# Shaping a minibinder for an archaeal DUF1059 protein

A methionine, with its flexible, oily, sulfur-bearing side chain, sits in the middle of a largely helical site on our target, a DUF1059 domain-containing protein from Archaea. Facing it is an 89-residue minibinder. Every structure and outcome here is a model's prediction, untested by experiment.

Target: MAYKFSCRDTGLDCDFKAEAETMDELMPKIAEHGKQAHDMAEISDETMQKVKAAITEEPKNESESDKKE

Starting binder: SARRRRRALLRRLRNISRRMKRLIDLILELVERVAGEKSPMYQFLMRQFREARSDREVMGWVMWGNLGLSMVNERAAREFRRRARRIMN

Here is the predicted structure of the unmutated complex.
């Protein structure tokens, strides 16, 4: 299982993307980027919801790629 | 133990209010419960709190921690919000 995040999906003009096997690995990557790139010293509840909504859970590089058919 | 390490962290923080220290203890307790003290999220938060220099920085990382908690275990995130509200009030 893979979790993916794209900063652009939160409505920001930013090309940052991250992925990880677990949510608890993904979260630090997103948080560190948000602080460093967007000066998010305090994250609003609205922004938290946008980040959460921008994370997708996908089967990791497997037979699911055959679903293009 | 994780609790002992958290207490050691809190004793060493300067320029951080008692209220924020209670929030640090709370978020770390809950993240440890649902993900373990060796989890990337727990270790990340520990590092950030160790380096924090103001209540503002602490609050920021606590809120990121709450987001991470909600992605792993919504019941634990609800517990965090309930207890944090009492701390902040």
């Amino acid at each position: 299982m893979a979790y993916k995040f794209s900063c652009r999906d939160t409505g920001l003009d930013c090309d940052f993307k991250a992925e990880a096997e677990t949510m608890d690995e993904l979260m630090p990557k997103i948080a560190e980027h948000g602080k460093q790139a967007h000066d998010m010293a305090e994250i609003s509840d609205e922004t938290m919801q946008k980040v959460k909504a921008a994370i997708t859970e996908e089967p990791k590089n497997e037979s699911e790629s055959d679903k293009k058919e | 133990s994780a609790r002992r390490r958290r207490r050691a962290l809190l004793r060493r923080l300067r320029n951080i209010s008692r209220r924020m220290k209670r929030l640090i203890d709370l978020i770390l307790e809950l993240v440890e419960r649902v993900a373990g003290e060796k989890s990337p999220m727990y270790q990340f938060l520990m590092r950030q709190f160790r380096e924090a220099r103001s209540d503002r920085e602490v609050m920021g990382w606590v809120m990121w921690g709450n987001l991470g908690l909600s992605m792993v275990n919504e019941r634990a995130a609800r517990e965090f919000r309930r207890r944090a509200r009492r701390i902040m009030n």

Each mutant carries one swap in the binder and is compared with the running best, initially the starting design.

## Leu67Ser

Is Leu67Ser predicted to be better, worse or a tie? Far worse. Leu67, on binder helix 4, lies against the target's Met27, Met48, Val51 and Lys52. With serine, the model finds no convincing arrangement of the complex. A small polar group probably cannot cover this oily patch.

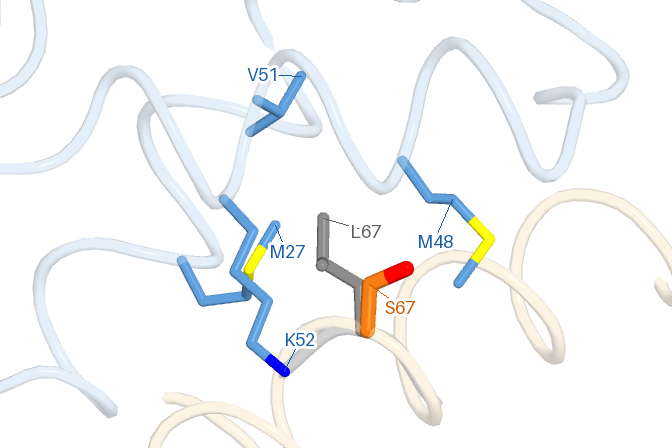
Leu67Ser by target Met27, Met48, Val51 and Lys52, with the old side chain gray, the new one orange and target residues blue. Here and below, any dashes link polar atoms that lie close in one sampled model; the text counts only contacts that most of the models share.

## Ser39Asp

Would Ser39Asp be expected to raise or lower binding? Lower it sharply. Ser39, in a binder loop, only grazes the target's Asp24, yet the mutant cannot be placed reliably. Repulsion between the aspartates may contribute, as may losing a serine that suits the loop.

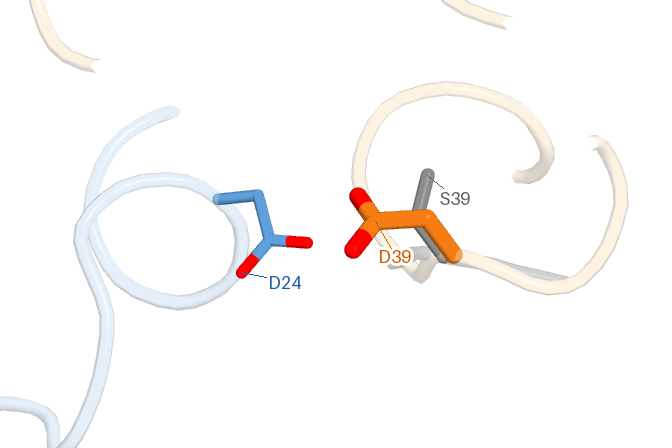
Ser39Asp by target Asp24.

## Gly60Glu

Would Gly60Glu tighten or loosen the modelled grip? Loosen it greatly. Gly60, on helix 4, brushes the target's Ala41 and Ile43. Glutamate leaves the binder's placement uncertain, so we have no dependable new contacts to explain the loss.

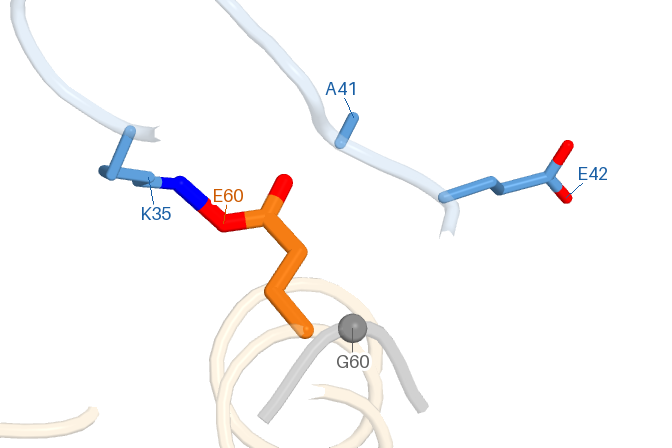
Gly60Glu by target Lys35, Ala41 and Glu42.

## Pro40His

What is the predicted effect of Pro40His? Improvement. On helix 3, histidine rests against the target's Asp24 and Glu25 as proline does, and adds a hydrogen bond from its backbone to Asp24. Proline has no backbone NH to donate, which plausibly explains the gain. This mutant becomes the running best.

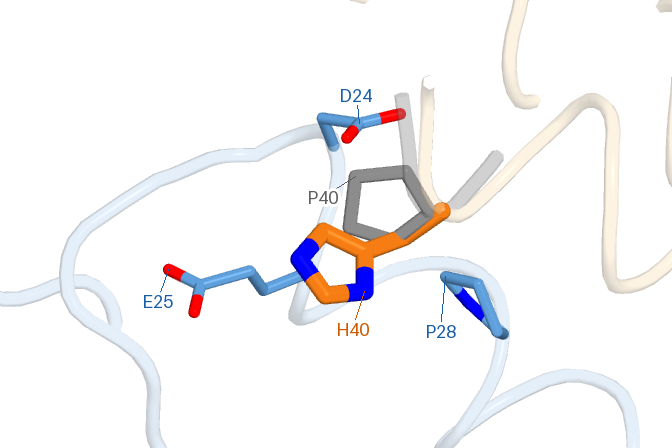
Pro40His by target Asp24, Glu25 and Pro28.

## Phe44Val

Does Phe44Val come out better, worse or level in the prediction? Much worse. Phe44, on helix 3, spreads over the target's Pro28, Ala31 and Glu32; with valine, no trustworthy complex emerges. Valine is hydrophobic too, but probably too short to span that surface.

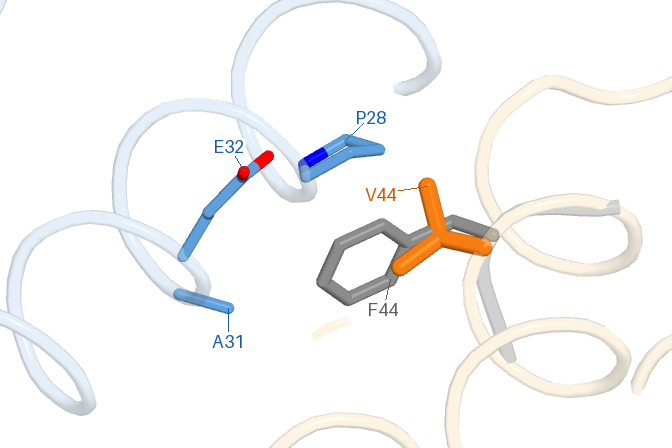
Phe44Val by target Pro28, Ala31 and Glu32.

## Ser39Leu

Should we expect Ser39Leu to raise or lower binding? Lower it. Leucine, like serine, hardly reaches the target's Asp24, and the binder's Met41 stops packing against that residue. Since both a charged and an oily replacement fare poorly, this loop may need serine's small size or hydroxyl group.

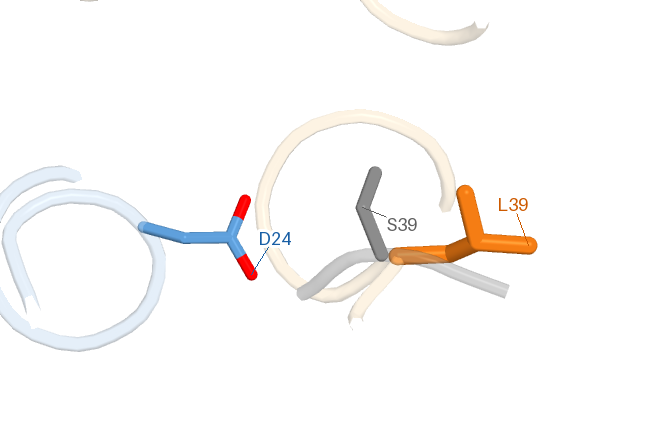
Ser39Leu by target Asp24.

## Gly68Tyr

Is Gly68Tyr predicted to tighten or loosen the grip? Tighten it. Gly68, on helix 4, just skims the target's Met27, whereas tyrosine lies against Met23, Asp24 and Met27. Aromatic rings pair well with methionine, and filling this space apparently outweighs the binder's Met41 losing its packing on Asp24. Tyr68 joins His40 in the running best.

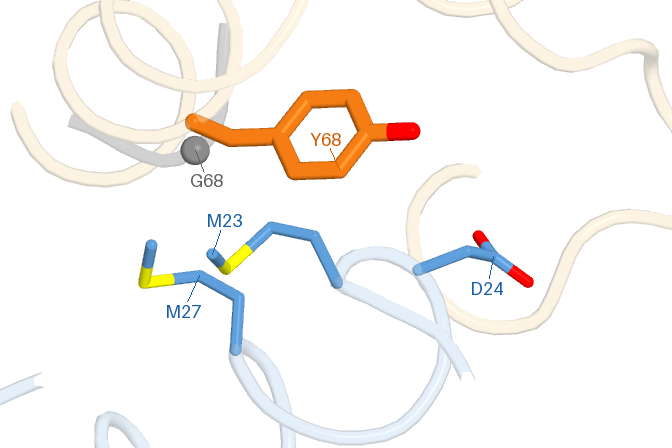
Gly68Tyr by target Met23, Asp24 and Met27.

## Phe44Arg

What verdict describes predicted binding after Phe44Arg? Decline. Arginine keeps the packing on the target's Pro28, hydrogen-bonds to its backbone and forms a salt bridge with Glu32, but gives up Ala31. Together with valine, this suggests that a broad ring matters here more than exposed polar bonds, which compete with water.

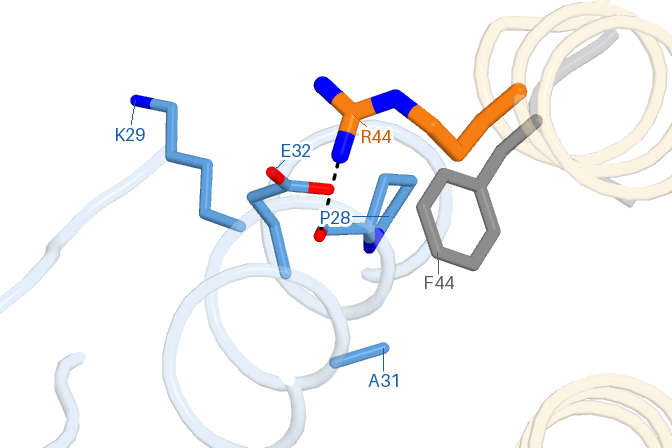
Phe44Arg by target Pro28, Ala31 and Glu32.

## His40Asn

Better, worse or a tie: how does the model rate His40Asn? A tie. Asparagine keeps the backbone hydrogen bond to the target's Asp24 and adds another through its side chain, but lets go of Glu25. The binder's Trp64 also picks up the target's Met40. With no clear net gain, histidine stays.

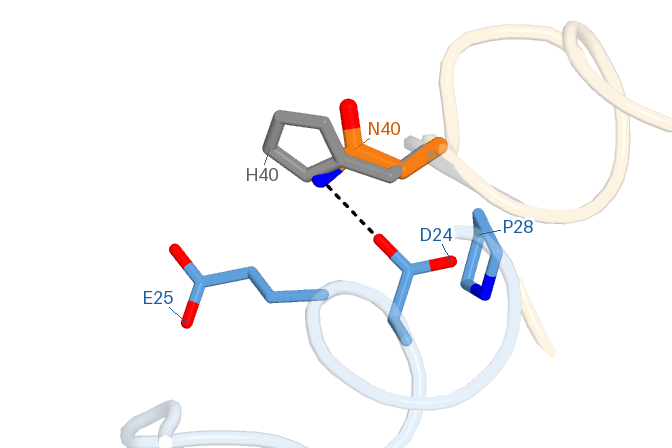
His40Asn by target Asp24, Glu25 and Pro28.

## Arg47His

Would Arg47His raise or lower predicted binding? Neither, most likely. Although it is on helix 3, position 47 makes no lasting contact with the target as either residue. The binder's Trp64 again reaches the target's Met40 without evident benefit, and Arg47 remains.

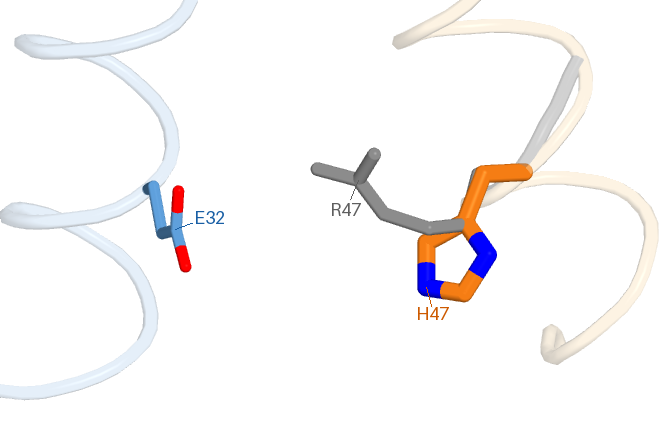
Arg47His by target Glu32.

## His40Lys

Would we expect His40Lys to tighten or loosen the hold? Probably neither. Lysine reproduces histidine's packing on the target's Asp24 and Glu25 and its backbone hydrogen bond. Histidine, asparagine and lysine all perform alike, suggesting that the backbone NH they share is what counts. We keep His40.

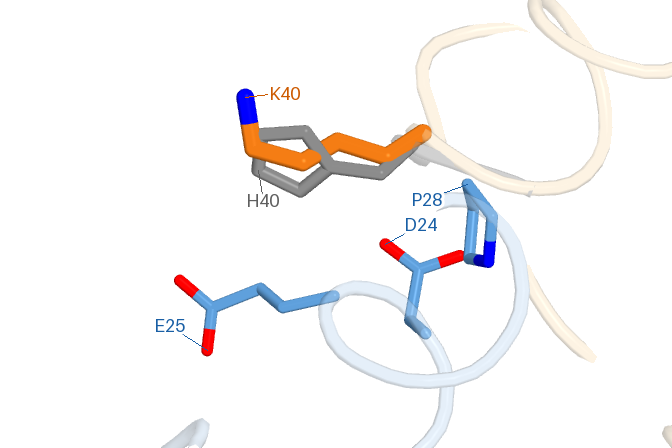
His40Lys by target Asp24, Glu25 and Pro28.

## Gly60Phe

How would one word sum up the computed effect of Gly60Phe? Improvement. Glycine in the running best merely brushes the target's Ala41 and Glu42. Phenylalanine settles against Lys35, Met40 and Ile43, while the binder's Glu57 also meets Met40. The ring likely buries nonpolar surface that glycine leaves open. Phe60 is carried forward with His40 and Tyr68.

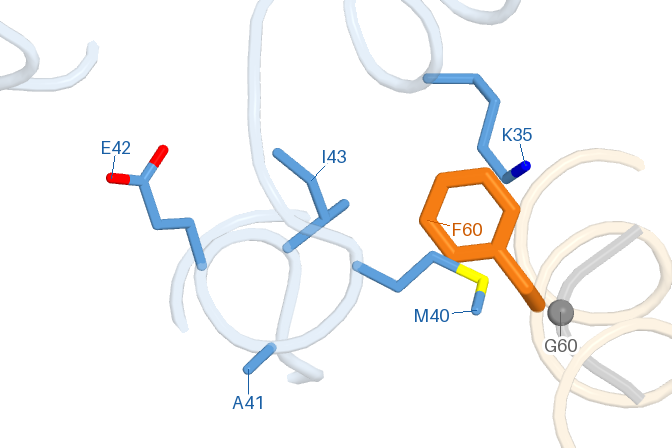
Gly60Phe by target Lys35, Met40 and Ile43.

## Lys38Arg

Is the forecast for Lys38Arg better, worse or a tie? A tie. This binder loop position holds no persistent target contact before or after the swap, and its charge is unchanged. Lys38 stays.

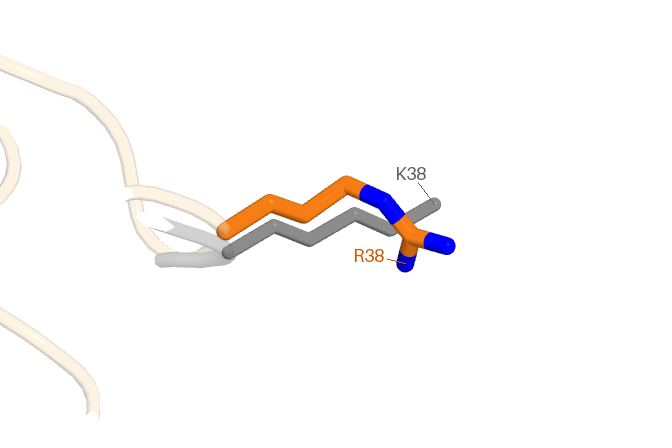
Lys38Arg, with no target residue near enough to be drawn.

## Phe60Lys

Is Phe60Lys expected to raise or lower binding? Lower it. Lysine trades the ring's packing on the target's Lys35, Met40 and Ile43 for a hydrogen bond to the Ile43 backbone. Elsewhere, the binder's Arg56 gains Ala41 and its Met71 gains Met27, but its Met41 loses Met27 and its Glu57 loses Met40. The new contacts seem not to repay the lost ones, and Phe60 remains.

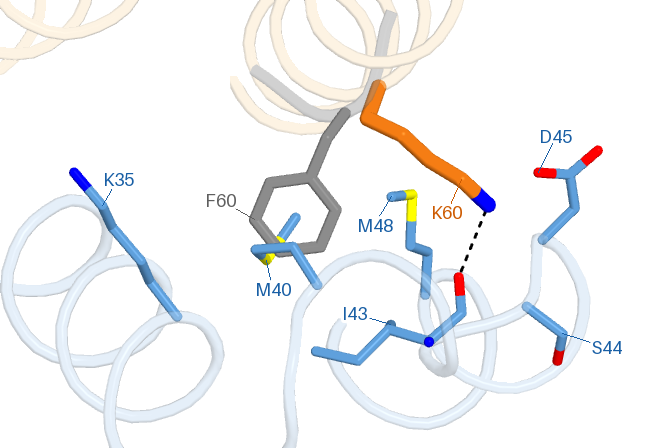
Phe60Lys by target Lys35, Met40 and Ile43.

## Phe60Asp

Would Phe60Asp tighten or loosen the predicted grip? Neither, it seems. Aspartate gives up the target's Lys35 and Met40, but nestles against Ala41 and Ile43 and hydrogen-bonds to the backbone of Glu42 and Ile43. The binder's Arg56 gains a salt bridge with Glu42, while its Glu57 loses Met40. This polar network appears to compensate for the ring.

Charge alone therefore cannot explain glutamate's poor showing. Its extra length may matter, though it was tried in an earlier design. Phe60 is retained.

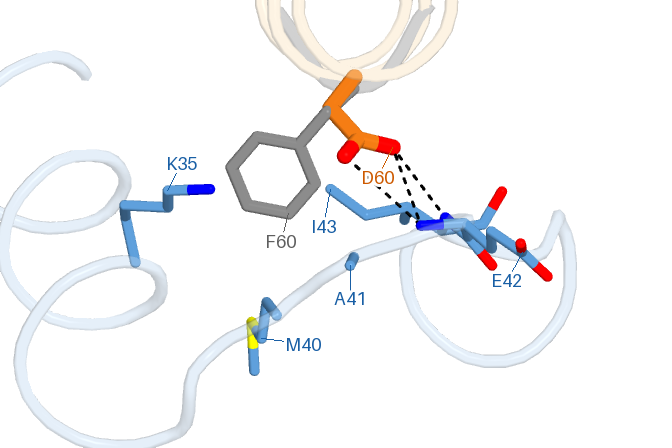
Phe60Asp by target Ala41, Glu42 and Ile43.

## Trp64Tyr

What does Trp64Tyr do to modelled binding? Decline. Trp64, on helix 4, fits among the target's Met27, Ile30, Ala31, Ile43, Met48 and Val51. Tyrosine hydrogen-bonds to the Met27 backbone but no longer reaches Ile30, Ile43 or Val51. The binder's Met41 also loses Met27, and its Phe60 loses Lys35.

New polar links form, from binder Arg47 to target Glu32 and from binder Gln48 and Glu51 to target Lys35. They apparently cannot make up for an underfilled pocket, so Trp64 stays.

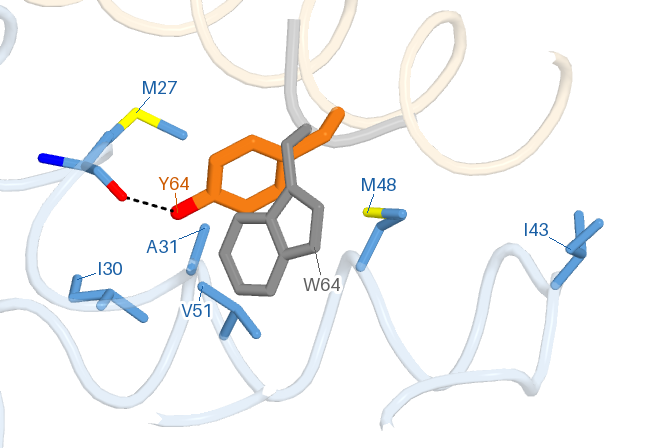
Trp64Tyr by target Met27, Ile30, Ala31, Ile43, Met48 and Val51.

## What does this target want?

The best design combines Pro40His, Gly68Tyr and Gly60Phe. It is predicted to bind far better than the starting design, with a confidently modelled interface.

Final binder: SARRRRRALLRRLRNISRRMKRLIDLILELVERVAGEKSHMYQFLMRQFREARSDREVMFWVMWGNLYLSMVNERAAREFRRRARRIMN

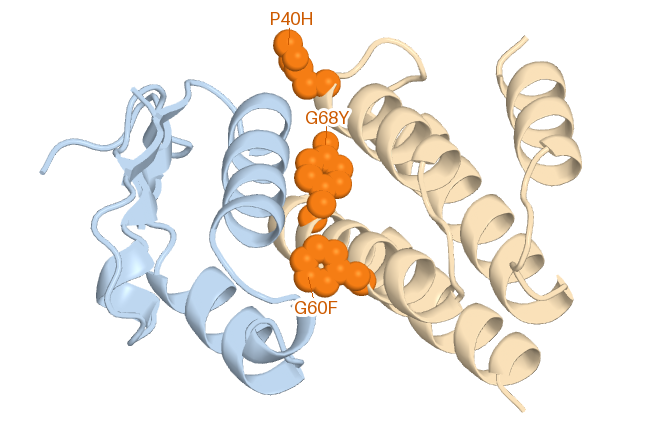
The final complex, with the target pale blue, the binder pale orange and the side chains that differ from the start as orange spheres.

The predictions favor large hydrophobic side chains over the methionine-rich surface around the target's Met27. On binder helix 4, that means Trp64 filling the pocket, Leu67 beside it and Tyr68 reaching toward the target's Met23. On helix 3, Phe44 covers the target's Pro28 and Ala31.

The edges allow more choice. Binder position 40 appears to need a backbone NH for the target's Asp24, which histidine, asparagine and lysine all supply. Position 60 does well either with phenylalanine against the target's Met40 and Ile43 or with aspartate bonding to the nearby loop backbone.

The predictions argue against proline at binder position 40, glutamate or lysine at 60, and aspartate or leucine in place of Ser39. Above all, they disfavor shrinking the hydrophobic side chains at 44, 64 and 67 or making them more polar, even when new hydrogen bonds and salt bridges come in return.